The target is DNA-directed RNA polymerase subunit omega from Campylobacterales.

Target sequence: MERLEERISRALKQVDNDRYVLAIAVGQRADELSKGAKPLLSQNTQKMKYTDIAIDEIASGLLKINGFTDKK

Starting antibody Fv, numbered sequentially along each chain: VH: QVQLVQSGAEVKKPGSSVKVSCKASGGTFSKFVFSWVRQAPGQGLEYLGWIRVISDNTKYNEKFKGRVTITADKSTSTAYMELSSLRSEDTAVYYCARGEYLRFYIYYPFEYWGQGTMVTVSS VL: DVVMTQSPLSLPVTLGQPASISCRSSQSLESRFSKGSLYWFQQRPGQSPRRLIYKISELDSGVPDRFSGSGSGTDFTLKISRVEAEDVGVYYCMQDLFSPYTFGQGTKLEIK

Predicted starting complex, target first:
């Protein structure tokens, strides 16, 4: 299993190493997951924290981060 | 003006490999994200994968994982897609398409398309 | 994979009349990470596909304004206000929010 720092490093590459963009993306995706969005990971996610699911989705390139919307 | 010119048609035997080229002109090659798509005769479009030229980062459709390799050569402004272990089901027109970064990480794919490359797999 | 389902699959239209193509995704494409992850392509007979619309509703350069896109969530629509002979071809929707990118099965527009 890949270590957390390696997963974060791969996730950072999806946003050109912008730590602020990654932090916002993880937070917003975790919020979506907490409200019932379907996890994109193939493994069982029932015991995973929403933020860990979000990090892994982004690190695996399963979800495109392409800017942020102003929608609330 | 951006143009994408693909290599010519190929006839291949099952079990062999094919490598399709896509030469880009116009724009800034390092800003390109190339995507590859195929279309079997009379069928719809099927996505294969992409490459971000600036980082050499790739992502493949899992359906093709292990058989597809996508690369880019900055010195020739050319992207490549190689498909191995060919089967008759791989007979299709293969398209390259590209988008360009607007700002780091942000892009919209498939803005420009190549003319397509027919790959026929038959014994 | 996110399944993109188009309706109708065959669309015969009288010249000058409006046309409408529906695209439904198996999973919501609403995202705070994108201003729209839904695209429309046109493939004229014998040609490569051409991007018509990106970000749900943004027309690409050189695309006539009789084309428009709309929608949100799982339901999206391409409209042609007045069909012209050059509009004959196959239309595909596509999503790029989730990997892999997936296309609808296509809608063949014909002049009747």
């Amino acid at each position: 299993m890949e270590r957390l720092e390696e997963r974060i490093s791969r996730a950072l590459k999806q946003v050109d190493n912008d730590r602020y963009v990654l932090a916002i993306a993880v937070g917003q995706r975790a919020d979506e997951l907490s409200k019932g969005a379907k996890p994109l990971l193939s493994q069982n996610t029932q015991k995973m924290k929403y933020t860990d699911i979000a990090i892994d989705e982004i690190a695996s390139g399963l979800l495109k981060i392409n800017g942020f919307t102003d929608k609330k | 003006q951006v143009q994408l010119v693909q290599s010519g048609a190929e006839v291949k035997k099952p079990g062999s490999s094919v490598k399709v080229s896509c030469k880009a002109s116009g724009g800034t090659f390092s800003k390109f994200v190339f995507s590859w798509v195929r279309q079997a005769p009379g069928q719809g479009l099927e996505y294969l994968g992409w490459i971000r030229v600036i980082s050499d980062n790739t992502k493949y459709n899992e359906k093709f994982k292990g058989r597809v390799t996508i690369t880019a050569d900055k010195s020739t402004s050319t992207a490549y897609m190689e498909l191995s272990s060919l089967r008759s089901e791989d007979t299709a027109v293969y398209y390259c398409a590209r988008g360009e970064y607007l700002r780091f990480y942000i892009y919209y794919p498939f803005e420009y398309w190549g003319q397509g490359t027919m790959v026929t797999v038959s014994s | 994979d996110v399944v993109m389902t188009q309706s109708p699959l065959s669309l015969p239209v009288t010249l000058g009349q409006p046309a409408s193509i529906s695209c439904r995704s198996s999973q919501s494409l609403e995202s705070r990470f994108s201003k729209g992850s839904l695209y429309w392509f046109q493939q004229r007979p014998g040609q490569s596909p051409r991007r018509l619309i990106y970000k749900i509703s943004e027309l690409d350069s050189g695309v006539p304004d009789r084309f428009s896109g709309s929608g949100s969530g799982t339901d999206f629509t391409l409209k042609i206000s007045r069909v012209e002979a050059e509009d004959v071809g196959v239309y595909y929707c596509m999503q790029d929010l989730f990997s892999p990118y997936t296309f609808g099965q296509g809608t063949k527009l014909e002049i009747k």

Every structure and binding outcome here is a computed prediction, and none has been measured.

## Trial 1: heavy Y107

Heavy Y107→V is predicted to weaken binding. In the parent sequence, meaning the best design so far, tyrosine lies against target K64 while its backbone hydrogen-bonds to K64 and N66. The variant has no reliable pose. Valine has the same backbone groups, so the larger side chain may be what holds them in place.

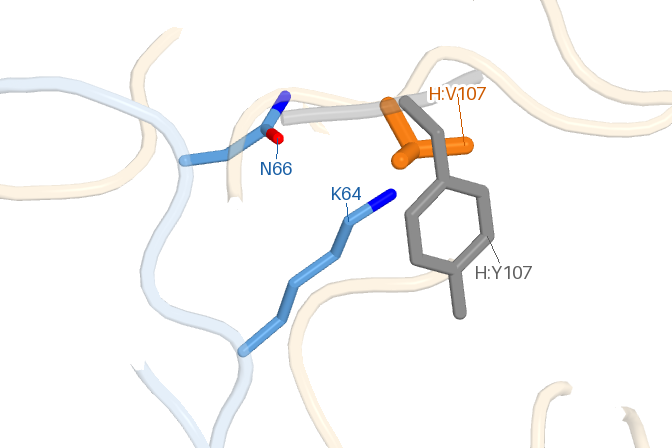
Heavy Y107→V beside target K64 and N66, with the old side chain gray, the new one orange and target residues blue. The close-ups each come from a single predicted structure, whose polar contacts are dashed; the text follows the consensus of the predictions, so the two can differ.

## Trial 2: heavy F104

Heavy F104→Y is predicted to be tolerated, without a gain, so the parent sequence stays. Both rings rest against target D16, and the added hydroxyl appears to contribute little.

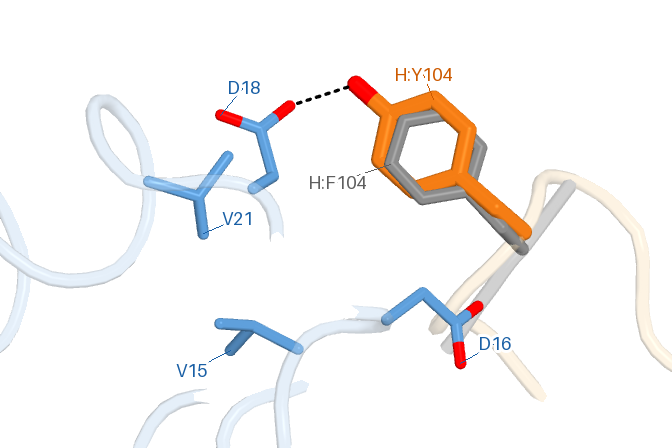
Heavy F104→Y with target V15, D16, D18 and V21.

## Trial 3: light D96

With light D96→Y, the antibody is less likely to bind, by the model. Aspartate sits against target K64 and forms a salt bridge with it, whereas the variant cannot be placed confidently. Losing the charge pair is a plausible cause, though the ring's bulk could also matter.

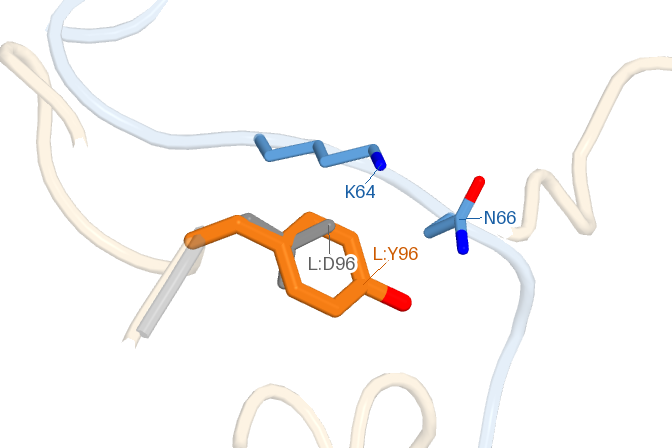
Light D96→Y, overlaid on the parent's pose, with target K64 and N66.

## Trial 4: heavy I106

Computed binding goes down with heavy I106→N. Isoleucine covers target N66 and G67, and with asparagine the pose becomes uncertain. Glycine leaves the main chain accessible, and a nonpolar side chain may fit over that surface better than an amide, which is costly to remove from water.

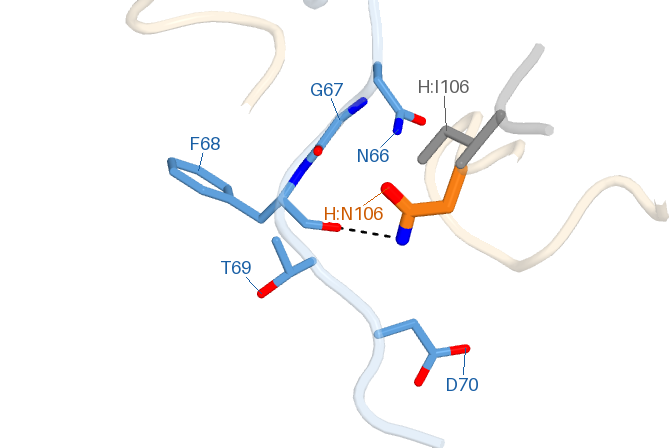
Heavy I106→N along target N66 to D70.

## Trial 5: heavy F104

Heavy F104→R is predicted to be advantageous and enters the parent sequence. Phenylalanine rests on target D16, while arginine only grazes it, so direct contacts do not explain the gain. A positive charge may suit the neighborhood of acidic target D16 and D18 better than either neutral ring.

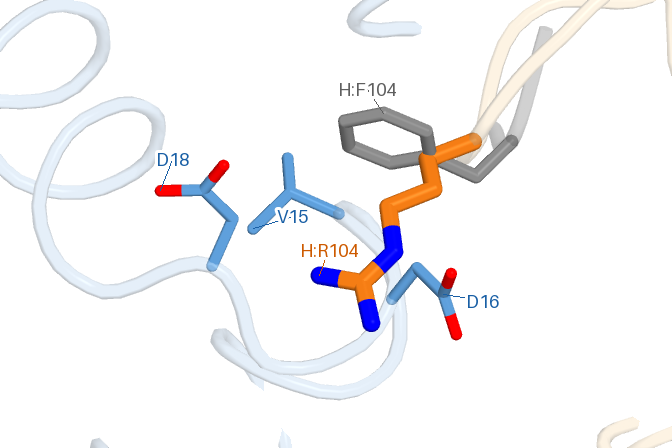
Heavy F104→R with target V15, D16 and D18.

## Trial 6: light R32

Light R32→L is predicted to weaken binding. Arginine makes a salt bridge with target D31, a hydrogen bond to the Q28 backbone and a main-chain bond with T69. Leucine loses these, though it still touches target Q28 and bonds to E32 through its own backbone. Light F33 also loses contact with target Q28, and light L97 with target L63, so the cost may be spread across the interface.

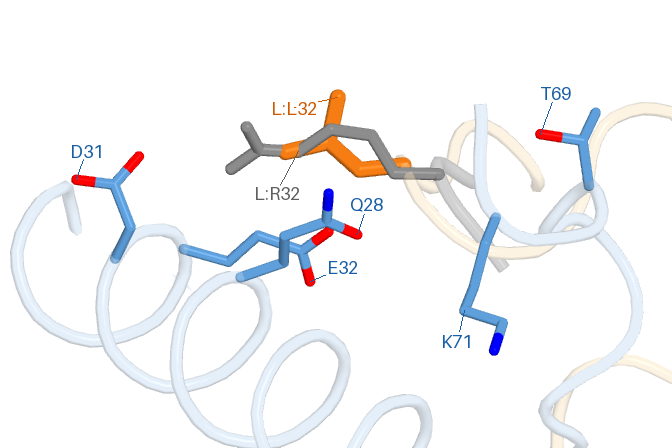
Light R32→L with target Q28, D31, E32, T69 and K71.

## Trial 7: light R32

Computed binding holds steady with light R32→Q, and the parent sequence keeps arginine. Glutamine gives up the salt bridge to target D31 but preserves the Q28 packing and T69 main-chain bond, while heavy Y105 gains contact with target D16. Set beside leucine, this suggests that polarity matters more here than charge.

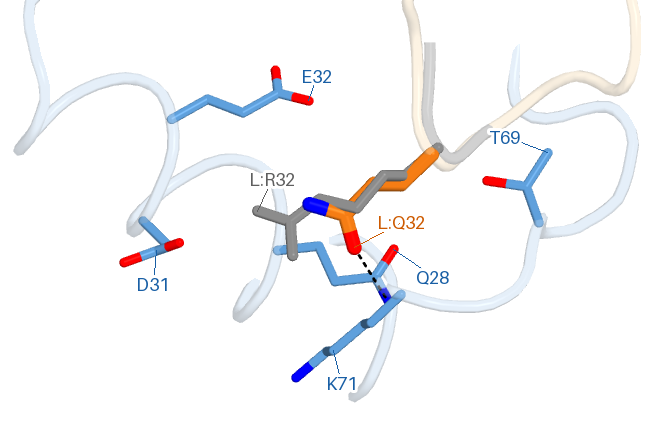
Light R32→Q with target Q28, D31, E32, T69 and K71.

## Trial 8: light S99

By the model, light S99→N makes the antibody less likely to bind. Serine nestles against target L62, and their backbones share a hydrogen bond. Asparagine only brushes target G61 and L62, perhaps because its larger side chain keeps the main chains apart.

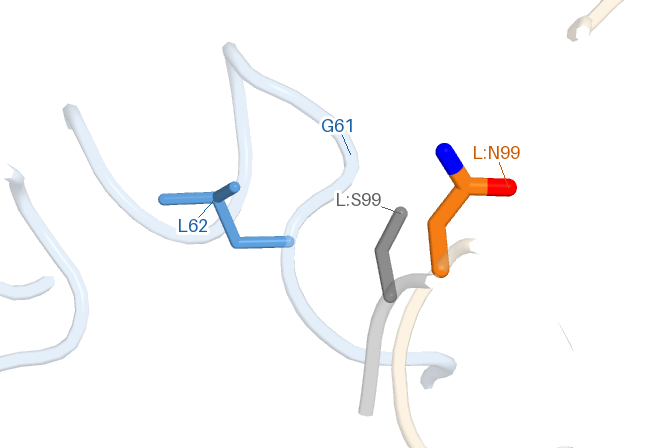
Light S99→N beside target G61 and L62.

## Trial 9: heavy R52

The mutation heavy R52→N is predicted to be damaging. Arginine donates a hydrogen bond to the backbone of target Q14, while asparagine makes no lasting contact. An amide can donate such bonds too, but this one is probably too short to reach.

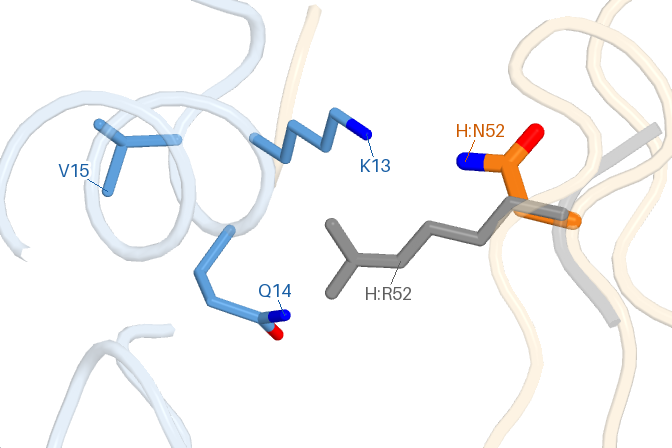
Heavy R52→N with target K13, Q14 and V15.

## Trial 10: heavy N57

Computed binding goes up with heavy N57→L, which is carried forward alongside heavy R104. Asparagine hardly reaches target K13 and Q14, whereas leucine settles against both, and heavy Y105 gains contact with target D16. Lysine and glutamine have hydrocarbon stems beneath their polar tips, which may give leucine a suitable surface.

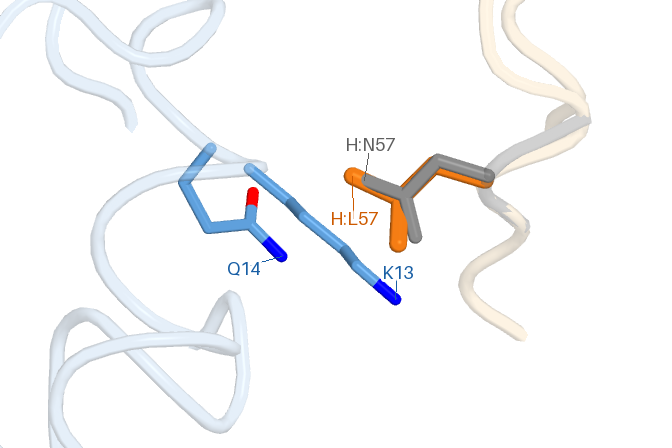
Heavy N57→L beside target K13 and Q14.

## Trial 11: light R32

On the updated parent sequence, light R32→Q is again predicted to be tolerated and is not adopted. Glutamine keeps the contacts with target Q28 and T69, loses the D31 salt bridge and adds a bond from its backbone to E32. Heavy Y105 stops packing against target D16. Once more, the salt bridge looks replaceable.

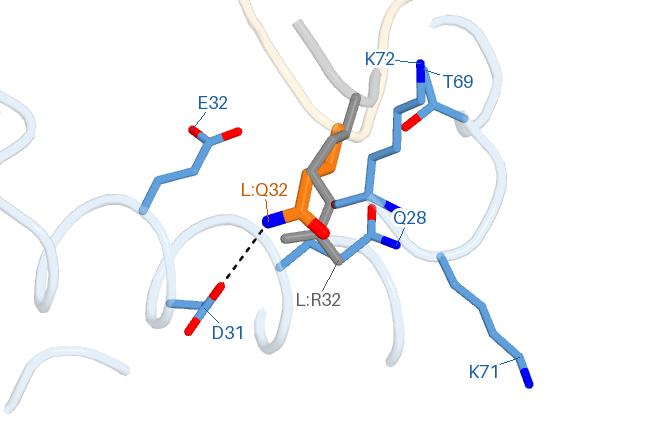
Light R32→Q with target Q28, D31, E32, T69, K71 and K72.

## Trial 12: heavy R52

Heavy R52→Y is predicted to weaken binding greatly. The hydrogen bond to the target Q14 backbone disappears, and tyrosine merely skims D16. Heavy Y105 also loses its packing and backbone bond with target D16. Together with the asparagine result, this points to a need for a long, flexible donor, possibly a charged one.

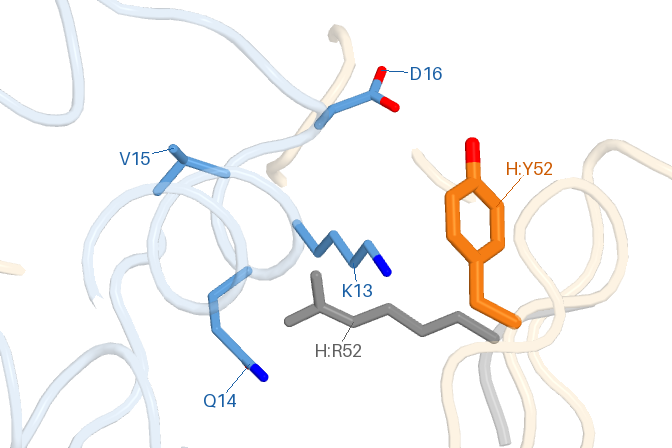
Heavy R52→Y along target K13 to D16.

## Trial 13: light F33

Light F33→V is predicted to strengthen binding and joins the parent sequence. Valine gives up target Q28 and R29 but retains the nonpolar patch of A25, L63, I65 and F68, plus the main-chain bond with N66. New hydrogen bonds link light S31 to target E32, and light R32 to target Q28 and E32. Some packing is lost, from heavy Y105 on target D16 and G67 and from heavy I106 on G67. The smaller side chain may let its loop neighbors sit well enough to outweigh this.

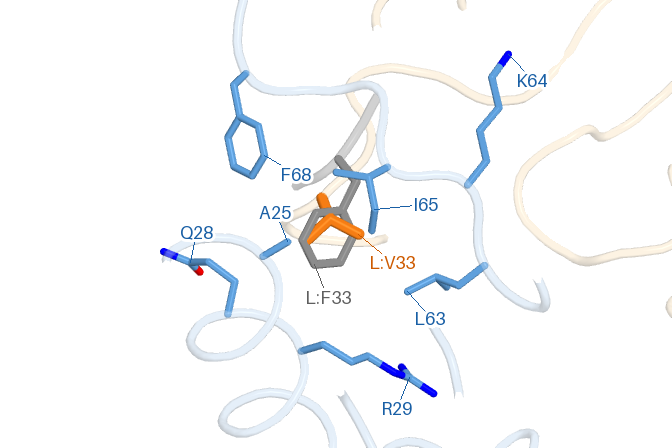
Light F33→V with target A25, Q28, R29, L63, K64, I65 and F68.

## Trial 14: light S34

With light S34→G, computed binding goes down sharply. Serine has only glancing contact with target K64, N66 and G67, yet the variant has no dependable pose. Those contacts do not explain so large an effect. Glycine's flexibility may loosen the loop that presents light R32 and V33.

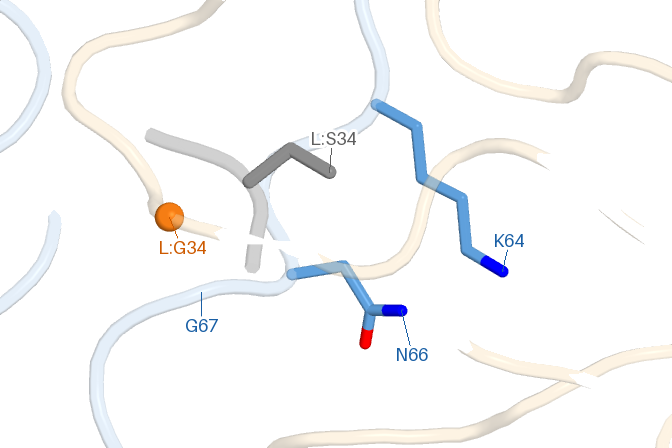
Light S34→G, overlaid on the parent's pose, with target K64, N66 and G67.

## Trial 15: heavy Y105

Heavy Y105→E leaves the antibody far less likely to bind, by the model. Tyrosine spans target V15, V21, I65 and N66, and its backbone bonds to D16. Glutamate keeps only V21 and N66 of these, adding a bond to the G67 backbone. Heavy L57, R104 and I106 lose contacts too. New polar links, including a salt bridge from heavy R104 to target D18, apparently cannot offset replacing a ring with a charge on this largely nonpolar surface.

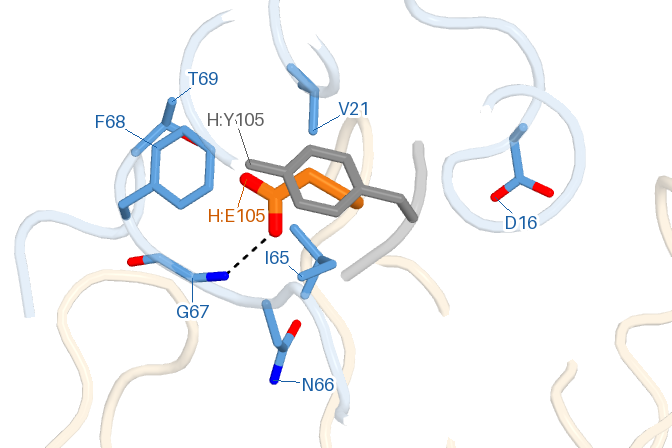
Heavy Y105→E with target D16, V21 and I65 to T69.

## Trial 16: heavy I106

Heavy I106→S is predicted to be severely damaging. Isoleucine presses against target N66, whereas serine scarcely meets N66 or G67. Contacts shift elsewhere: heavy R104 and Y105 lose hydrogen bonds with target D16, while Y105 gains others with target V15 and G67. As with asparagine, a polar replacement seems unable to seat this loop as isoleucine does.

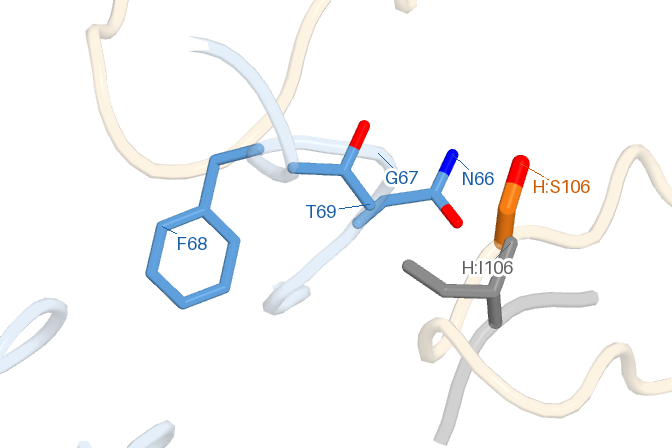
Heavy I106→S along target N66 to T69.

## Trial 17: light K35

Light K35→N leaves computed binding about the same, so the parent sequence is unchanged. Lysine lies across target G67 and F68, while asparagine only grazes N66, G67 and T69. Heavy Y105 gains contact with target G67, and heavy R104 loses its bond to the target D16 backbone. The lysine's packing appears dispensable.

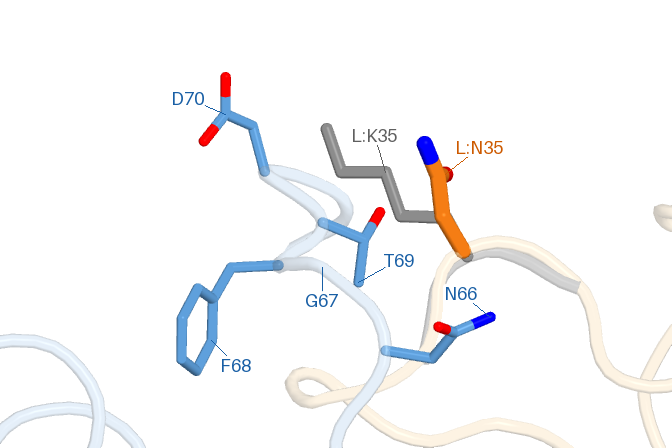
Light K35→N along target N66 to D70.

## The final design and what the predictions favor

The best design overall carries heavy N57→L + heavy F104→R + light F33→V. By the model, it is far more likely to bind than the start, and its interface is predicted with confidence.

Final sequence: VH: QVQLVQSGAEVKKPGSSVKVSCKASGGTFSKFVFSWVRQAPGQGLEYLGWIRVISDLTKYNEKFKGRVTITADKSTSTAYMELSSLRSEDTAVYYCARGEYLRRYIYYPFEYWGQGTMVTVSS VL: DVVMTQSPLSLPVTLGQPASISCRSSQSLESRVSKGSLYWFQQRPGQSPRRLIYKISELDSGVPDRFSGSGSGTDFTLKISRVEAEDVGVYYCMQDLFSPYTFGQGTKLEIK

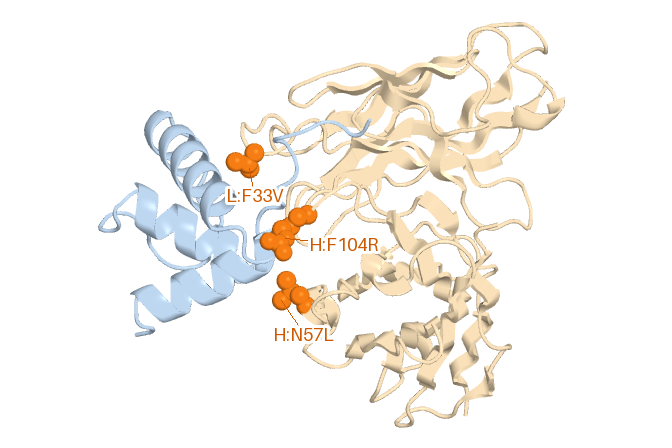
The final complex, with the target pale blue, the antibody pale orange and side chains that differ from the start as orange spheres.

The predictions favor a binder that follows the target's L62 to F68 loop with backbone hydrogen bonds, here from heavy Y107 and light V33, L97 and S99. Around those bonds they favor aromatic rings at heavy 105 and 107, nonpolar bulk at heavy 106, a compact hydrophobic residue at light 33 and an acid at light 96 facing target K64. Light F98 covers target L40 and L63, though no trial tests it.

Along target K13 to D16, the preferred residues are leucine at heavy 57 for packing and arginines at heavy 52 and 104, both of which engage D16 in the final model. Light 32 accepts either arginine or glutamine, and light 35 either lysine or asparagine.

The predictions argue against a negative charge at heavy 105, small polar residues at heavy 106, valine at heavy 107, a short or aromatic residue at heavy 52, leucine at light 32 and tyrosine at light 96. They also favor keeping the serines at light 34 and 99, where added flexibility and added bulk, respectively, appear costly.